Substitutions in a nanobody against an OmpR/PhoB-type domain

The target was an OmpR/PhoB-type domain-containing protein from Gammaproteobacteria.

Target sequence: MVGGARLPLSPTESKVLQLIIDAGEAPISRASLEEKLYGANTCKSNTVEVTICRLRQKLGQHGYRINATRNRGYTISQDGAA

Starting nanobody, numbered sequentially along the chain: QVQLVETGGGLVQAGGSLRLSCATSGFTSDPVETGWYRQAPGKERELVASILLGIGINYADSVKGRFTISRDNAKNTISLEMNSLKPDDTAVYYCNIRPSFRTRAYNWGQGTQVTVSS

The predicted pose of the binder on its target:
């Protein structure tokens, strides 16, 4: 199998997921995600929120959750992890 | 403790191909990330390719369509197949593993030099 992926992610989904994983236990804010995806000159966009929604759907099938905290941002966790 | 050994680097002409391998040991669970990074002289280390949560793959824009990452769990090996190499791909290539969400620390190998001549 080329690449090893079992559930294809879009390029934007893959980049957002990478950024959340890179942040580790620390939340990454929506603003930071927007900056890293589109730079400081972003127009109005709900692309981060749409991407998070799509990631939640795909990751939930594999036991992962993206958690959101209103004033802090996004983290990722695994259901049932020891 | 996690140990990573990269092999497969070398000198190749532009347009050529190389396959890098990373032998991994000392971890006992599926890592949240396995991947390859590279660092050219005078530049910061950059992501080349990663396997995320065993289900997603992320590639740097500069390598999409030319490089392929894969993992062989039976052999504990992470591979990077590099095709259509360009001089701009010249760098030291490092594999890495991130074992869990609870740390930002990455485990790095020693690196393997890839040099692409024109």
């Amino acid at each position: 199998m080329v690449g090893g992926a079992r559930l294809p992610l879009s390029p934007t989904e893959s980049k957002v997921l990478q950024l959340i994983i890179d942040a580790g236990e620390a939340p990454i804010s929506r603003a930071s995600l927007e900056e890293k995806l589109y730079g400081a000159n972003t127009c109005k966009s709900n692309t981060v929120e749409v991407t998070i929604c799509r990631l939640r759907q795909k990751l939930g099938q594999h036991g992962y959750r993206i958690n959101a905290t209103r004033n802090r941002g996004y983290t990722i966790s695994q259901d049932g992890a020891a | 403790q996690v140990q990573l050994v990269e092999t497969g680097g070398g000198l190749v002409q532009a347009g050529g191909s190389l396959r890098l391998s990373c032998a991994t040991s000392g971890f006992t669970s599926d890592p949240v990330e396995t991947g390859w990074y590279r660092q050219a002289p005078g530049k910061e280390r950059e992501l080349v390719a990663s396997i995320l949560l065993g289900i997603g793959i992320n590639y740097a824009d500069s390598v999409k369509g030319r490089f392929t990452i894969s993992r062989d769990n039976a052999k504990n090996t992470i591979s990077l197949e590099m095709n259509s190499l360009k001089p701009d791909d010249t760098a030291v290539y490092y594999c890495n593993i991130r074992p869990s969400f609870r740390t930002r620390a990455y485990n790095w190998g020693q690196g393997t030099q890839v040099t692409v001549s024109s």

All structures and effects here came from comparing computed models of the interface, and none was measured.

1. The first step was I55G, in the binder's CDR2, where the isoleucine lay against target H62. By the model's reckoning, the variant was a far weaker binder than the parent sequence, meaning the best design so far. It could not be placed reliably on the target. Glycine removes the side chain and loosens the backbone, and either could have unsettled the loop.

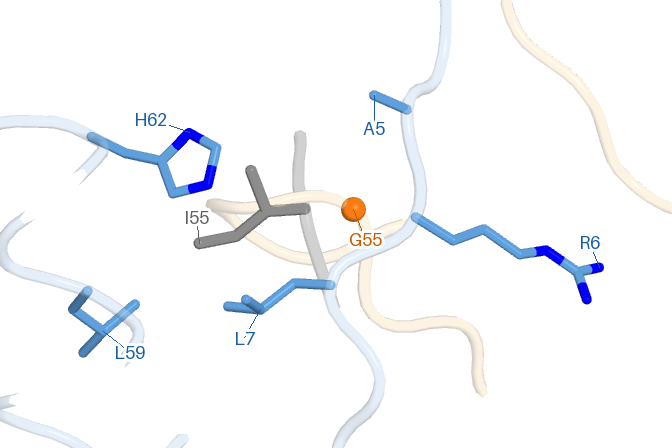
Binder substitution I55G near target R6, L7, L59 and H62, with the old side chain gray, the new one orange and target residues blue, as in all close-ups. These views use one predicted model apiece and draw its polar contacts as dashes; the text goes by what most predictions agree on, which may be fewer bonds.

2. Next came I55F+Y106R. Binder I55 rested on target H62, while Y106, in CDR3, only grazed target D22. This binder was predicted to bind about as strongly as the parent sequence, which stayed in place. F55 spread across target R6, L7, L59, H62 and Y64, and R106 formed a salt bridge with D22. There was evidently room for an aromatic ring at 55, but the added contacts do not explain why the pair gained nothing.

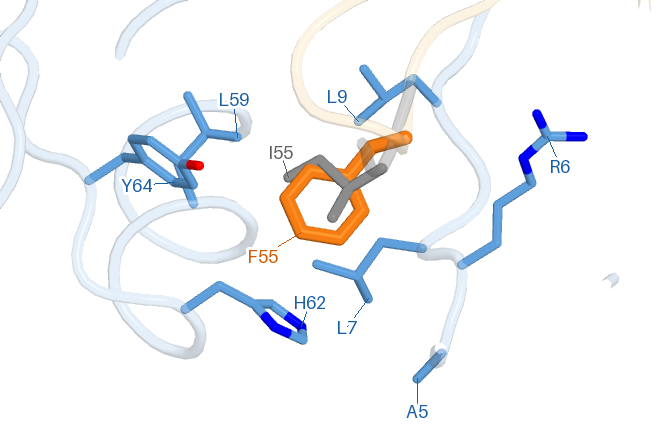
Binder I55F with target R6, L7, L59, H62 and Y64.

3. L53Q+Y106E replaced a CDR2 leucine nestled against target L17, I21 and Y64, along with the tyrosine at the edge of target D22. In a word, the prediction was worse, and by a wide margin. No dependable binding mode emerged. Glutamine would bring a polar amide into a hydrophobic patch, and glutamate would put one acid near another, but this step could not separate the two costs.

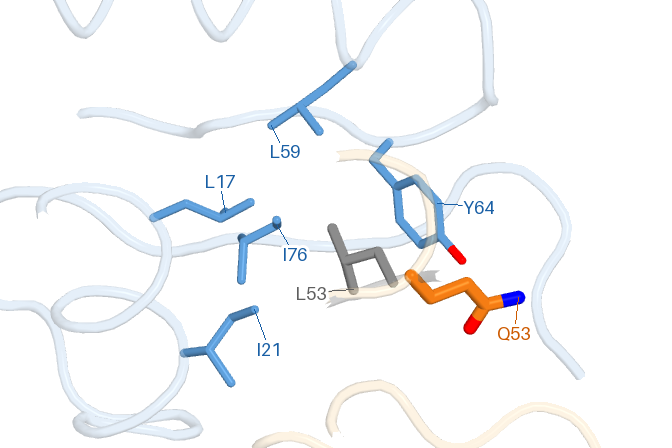
Binder L53Q, laid onto the earlier design's pose, with target L17, I21 and Y64.

4. S50W exchanged a small CDR2 serine, hydrogen bonded to target Q18, for tryptophan. Basically, it pushed predicted binding downward, and the model settled on no clear arrangement. Binder E33, L47, L52 and N58 also gathered around Q18, so I suspect there was little room for an indole, quite apart from the loss of the hydroxyl.

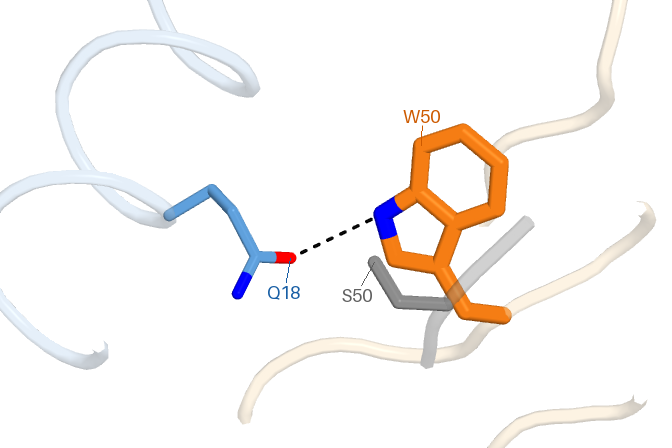
Binder S50W beside target Q18.

5. I55V+N58S shortened two CDR2 side chains: the isoleucine on target H62, and an asparagine that lay against target S14 and hydrogen bonded to Q18. Once both were introduced, the modelled interaction weakened, and the binder's position became uncertain. Serine may have been too short to reach Q18, though the valine could also have contributed.

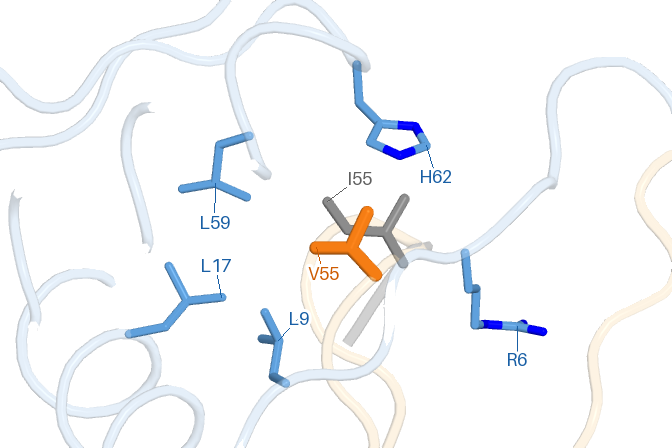
Binder I55V with target R6, L9, L59 and H62.

6. N58E changed that asparagine alone, again at its contacts with target S14 and Q18. The model judged this variant a weaker binder than the parent sequence and found no convincing fit. Target K15 was nearby, but any attraction to it apparently did not compensate. Glutamate is longer than asparagine and cannot donate a hydrogen bond, which may have spoiled the pairing with Q18.

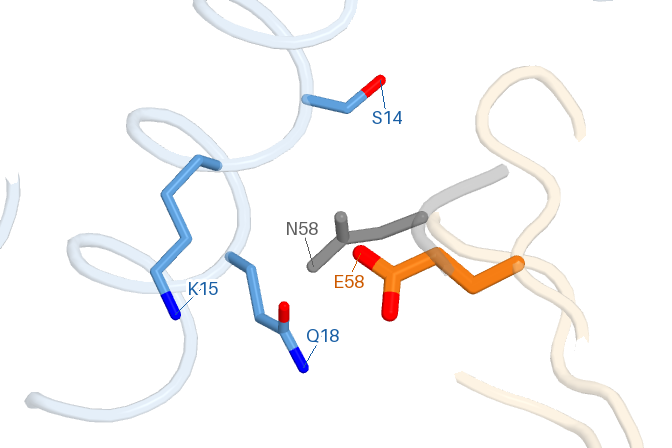
Binder N58E with target S14, K15 and Q18.

7. E33D shortened a CDR1 glutamate that hydrogen bonded to target Q18 but also sat close to the like charge of target D22. This binder was expected to bind more weakly than the parent sequence, and its placement was unreliable. Aspartate probably kept the repulsion while making Q18 harder to reach.

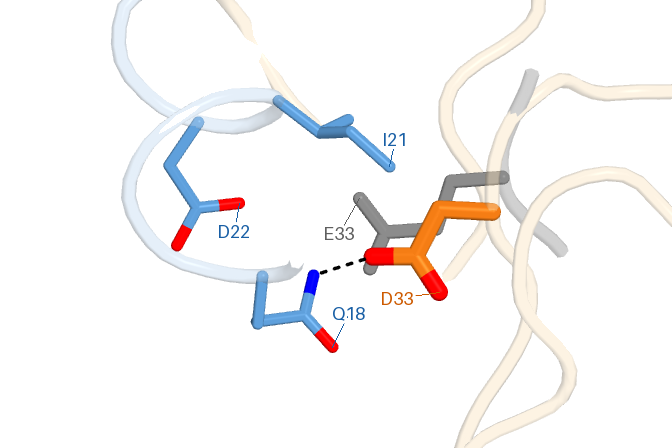
Binder E33D with target Q18, I21 and D22.

8. G56D added a side chain to a CDR2 glycine that just brushed target L9. I would sum up the prediction as neutral, and the parent sequence was retained. D56 lay against target L9 and S14 and hydrogen bonded to S14. Binder I55 gained contact with target Y64, and N58 gained a hydrogen bond to S14, but both S50 and N58 lost theirs to Q18. Position 56 could therefore hold a side chain, although here the gains and losses seem to have cancelled.

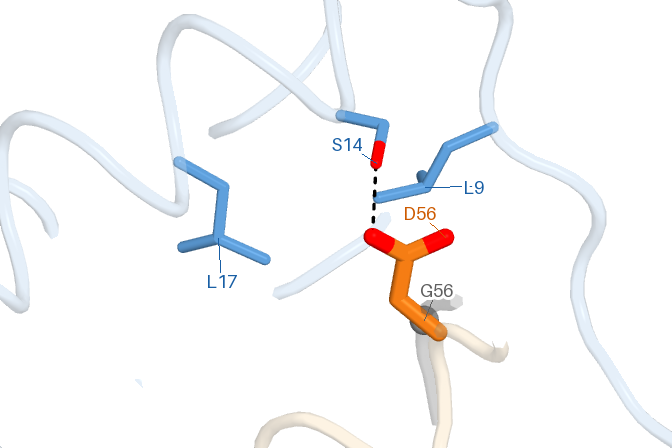
Binder G56D with target L9, S14 and L17.

9. L52R replaced the CDR2 leucine that sat on target L17, Q18 and I21. It drove predicted binding sharply downward, leaving no credible complex. Arginine might in principle reach target D22, but the likelier consequence was a bulky, charged group forced against the hydrophobic face of the helix.

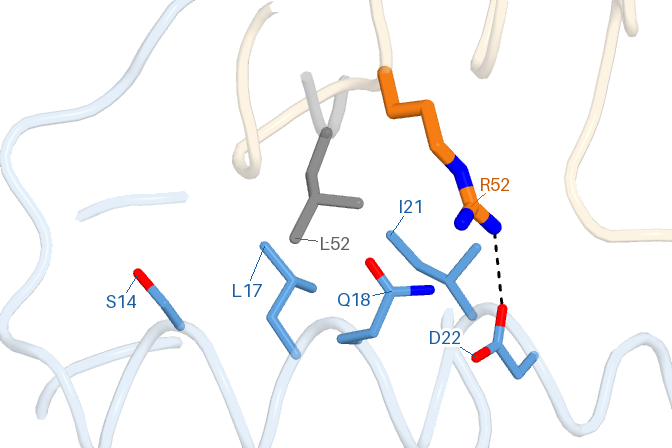
Binder L52R with target L17, Q18, I21 and D22.

10. L53S put a small polar residue in place of the leucine on target L17, I21 and Y64. With the serine in place, the computed interaction weakened greatly, and no trustworthy orientation remained. Serine presumably left the hydrophobic patch uncovered. This single substitution also suggested that losing L53 could have been enough to account for step 3.

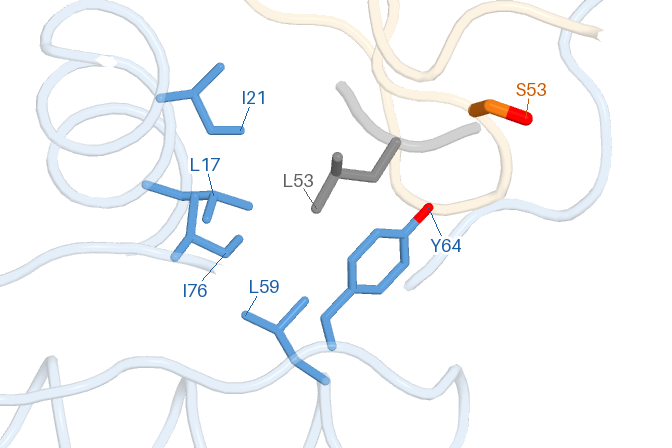
Binder L53S with target L17, I21 and Y64.

11. L53I swapped the same leucine, on target L17, I21 and Y64, for its isomer. According to the model, this made a weaker binder than the parent sequence, again without a well-defined fit, though the drop was smaller than with serine. Hydrophobicity alone was apparently insufficient. Isoleucine branches next to the backbone and probably could not fill the site as leucine did.

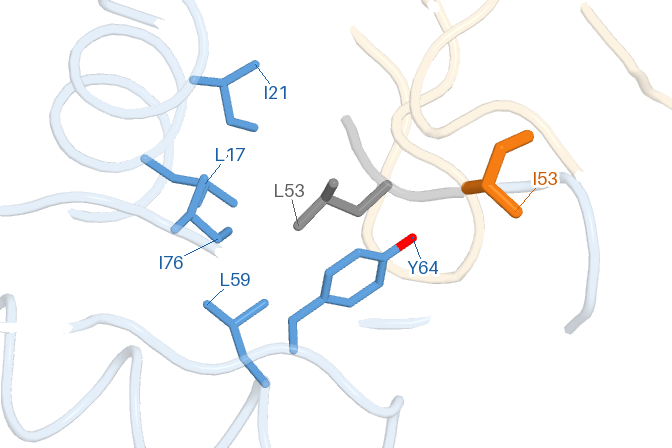
Binder L53I with target L17, I21 and Y64.

12. I55V+F101V trimmed the isoleucine on target H62 and a CDR3 phenylalanine that lay over target Y64, I76 and S77 and shared a backbone hydrogen bond with E25. The variant was predicted to bind about as well as the parent sequence and was not carried forward. V55 shifted to target P8 and L9, while V101 touched Y64, I76, S77 and Q78 without the backbone bond. Binder V32 picked up target I21, and binder R102 left E25. Both positions seemed to accept a smaller hydrophobic residue, at least together, which made N58S the likelier culprit in step 5.

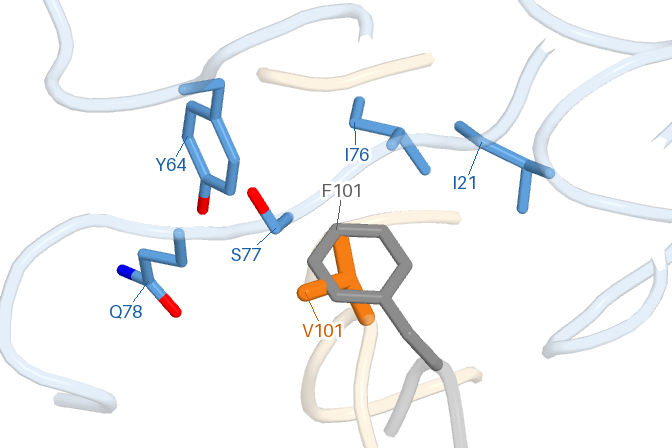
Binder F101V with target Y64, I76, S77 and Q78.

13. E33N put a neutral amide in place of the glutamate that bonded to target Q18 and lay near D22. The predicted verdict was better, and this variant became the parent sequence. N33 made only glancing contact with target Q18, I21 and D22, so added contact was an unlikely explanation. Aspartate, of nearly the same size, had done worse, which points to removal of the negative charge beside D22.

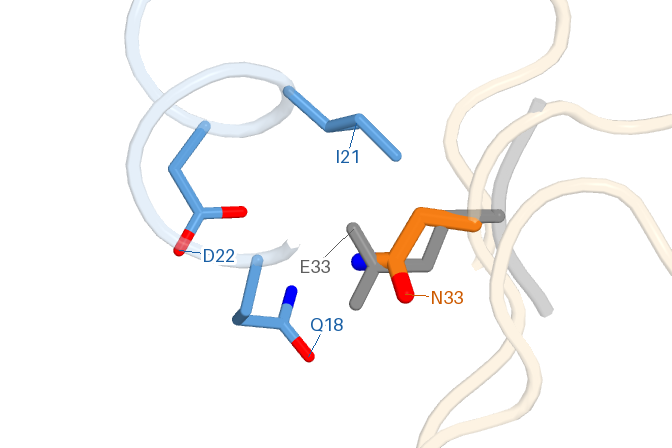
Binder E33N with target Q18, I21 and D22.

14. On that background, I57L altered a CDR2 residue whose backbone hydrogen bonded to target S14. It moved predicted binding upward and was kept along with E33N. L57 now leaned on target R6, near the N-terminus. Moving the branch away from the backbone may have let the side chain reach this segment or eased the shape of the loop, though the contacts alone did not settle which.

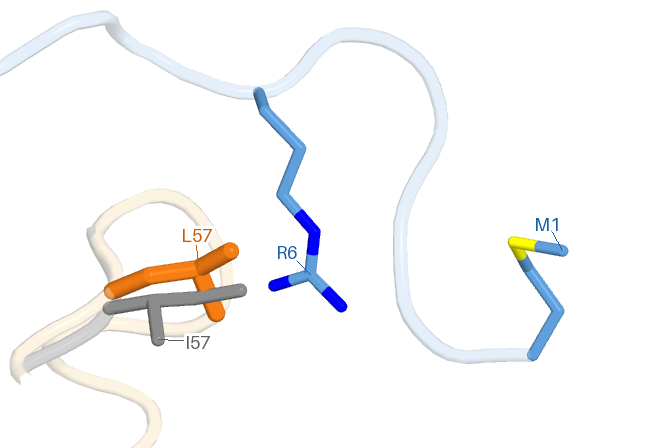
Binder I57L with target M1 and R6.

15. N58T placed threonine where the asparagine lay on target S14 and bonded to Q18. Once it was introduced, the modelled interaction weakened severely, and the substitution was dropped. T58 scarcely reached target S14 and K15. Two contacts present in the current parent sequence also went: binder V32 against target I21, and a hydrogen bond from binder N33 to Q18. Taken with the serine and glutamate variants, this suggested that asparagine's length and amide helped hold the wider arrangement around Q18.

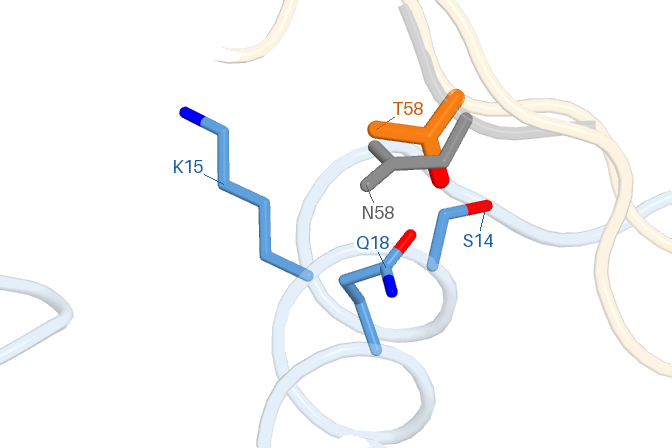
Binder N58T with target S14, K15 and Q18.

16. T34M+G56V combined a CDR1 position that had no consistent target contact with the glycine that skimmed target L7 and L9. By the model's reckoning, the variant was a stronger binder than the parent sequence, and both substitutions were kept. M34 likewise made no lasting contact, whereas V56 settled against target L7, L9 and L17. Filling that hydrophobic recess is a plausible explanation, and would fit the lack of gain with aspartate. Neither substitution was tried alone, however, so M34 may have contributed from within the nanobody fold.

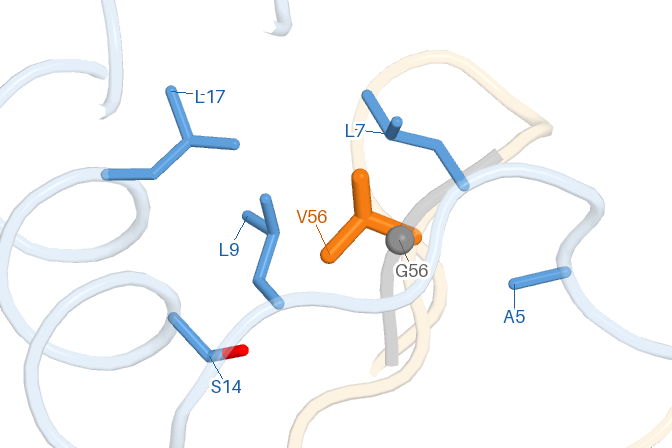
Binder G56V with target L7, L9 and L17.

The best design overall carried E33N+T34M+G56V+I57L. It was predicted to bind far better than the starting nanobody, with a confidently modelled interface.

Final sequence: QVQLVETGGGLVQAGGSLRLSCATSGFTSDPVNMGWYRQAPGKERELVASILLGIVLNYADSVKGRFTISRDNAKNTISLEMNSLKPDDTAVYYCNIRPSFRTRAYNWGQGTQVTVSS

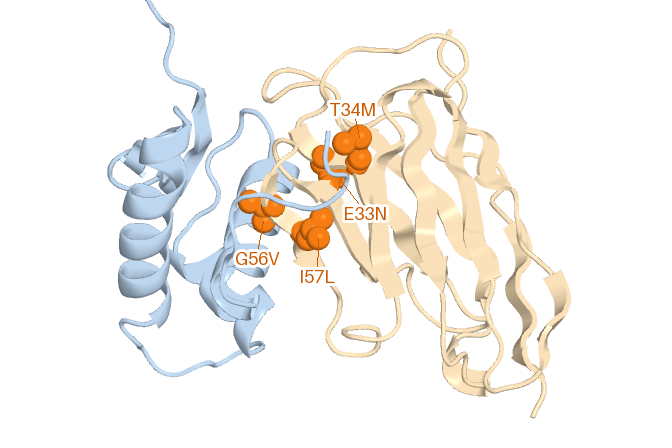
The final complex, with the target pale blue, the binder pale orange and the side chains that differ from the start as orange spheres.

For this target, the predictions favored a hydrophobic CDR2 with closely fitted polar groups beside it. Binder L52 and L53 covered target L17 and I21, with L53 extending to Y64, and leucine was preferred over every replacement tried. Next to them, I55 touched target L7 and H62 and formed backbone hydrogen bonds with R6 and L7, V56 met L7, L9 and L17, and L57 ended up against A5. Position 55 appeared to need a hydrophobic side chain but was flexible about its size.

Target Q18 was the polar centre, hydrogen bonded by binder N33, S50 and N58 and flanked by L47 and L52. Here the models favored a neutral amide at 33, a small serine at 50 and asparagine at 58. In CDR3, binder R98 bonded to the backbone of target D22, R102 rested on E25, and F101 covered Y64, I76 and S77, where valine also seemed acceptable. The predictions argued against an acid at 33 near target D22, polar or charged residues at 52 and 53, isoleucine at 53, tryptophan at 50, glycine at 55 and giving up the asparagine at 58.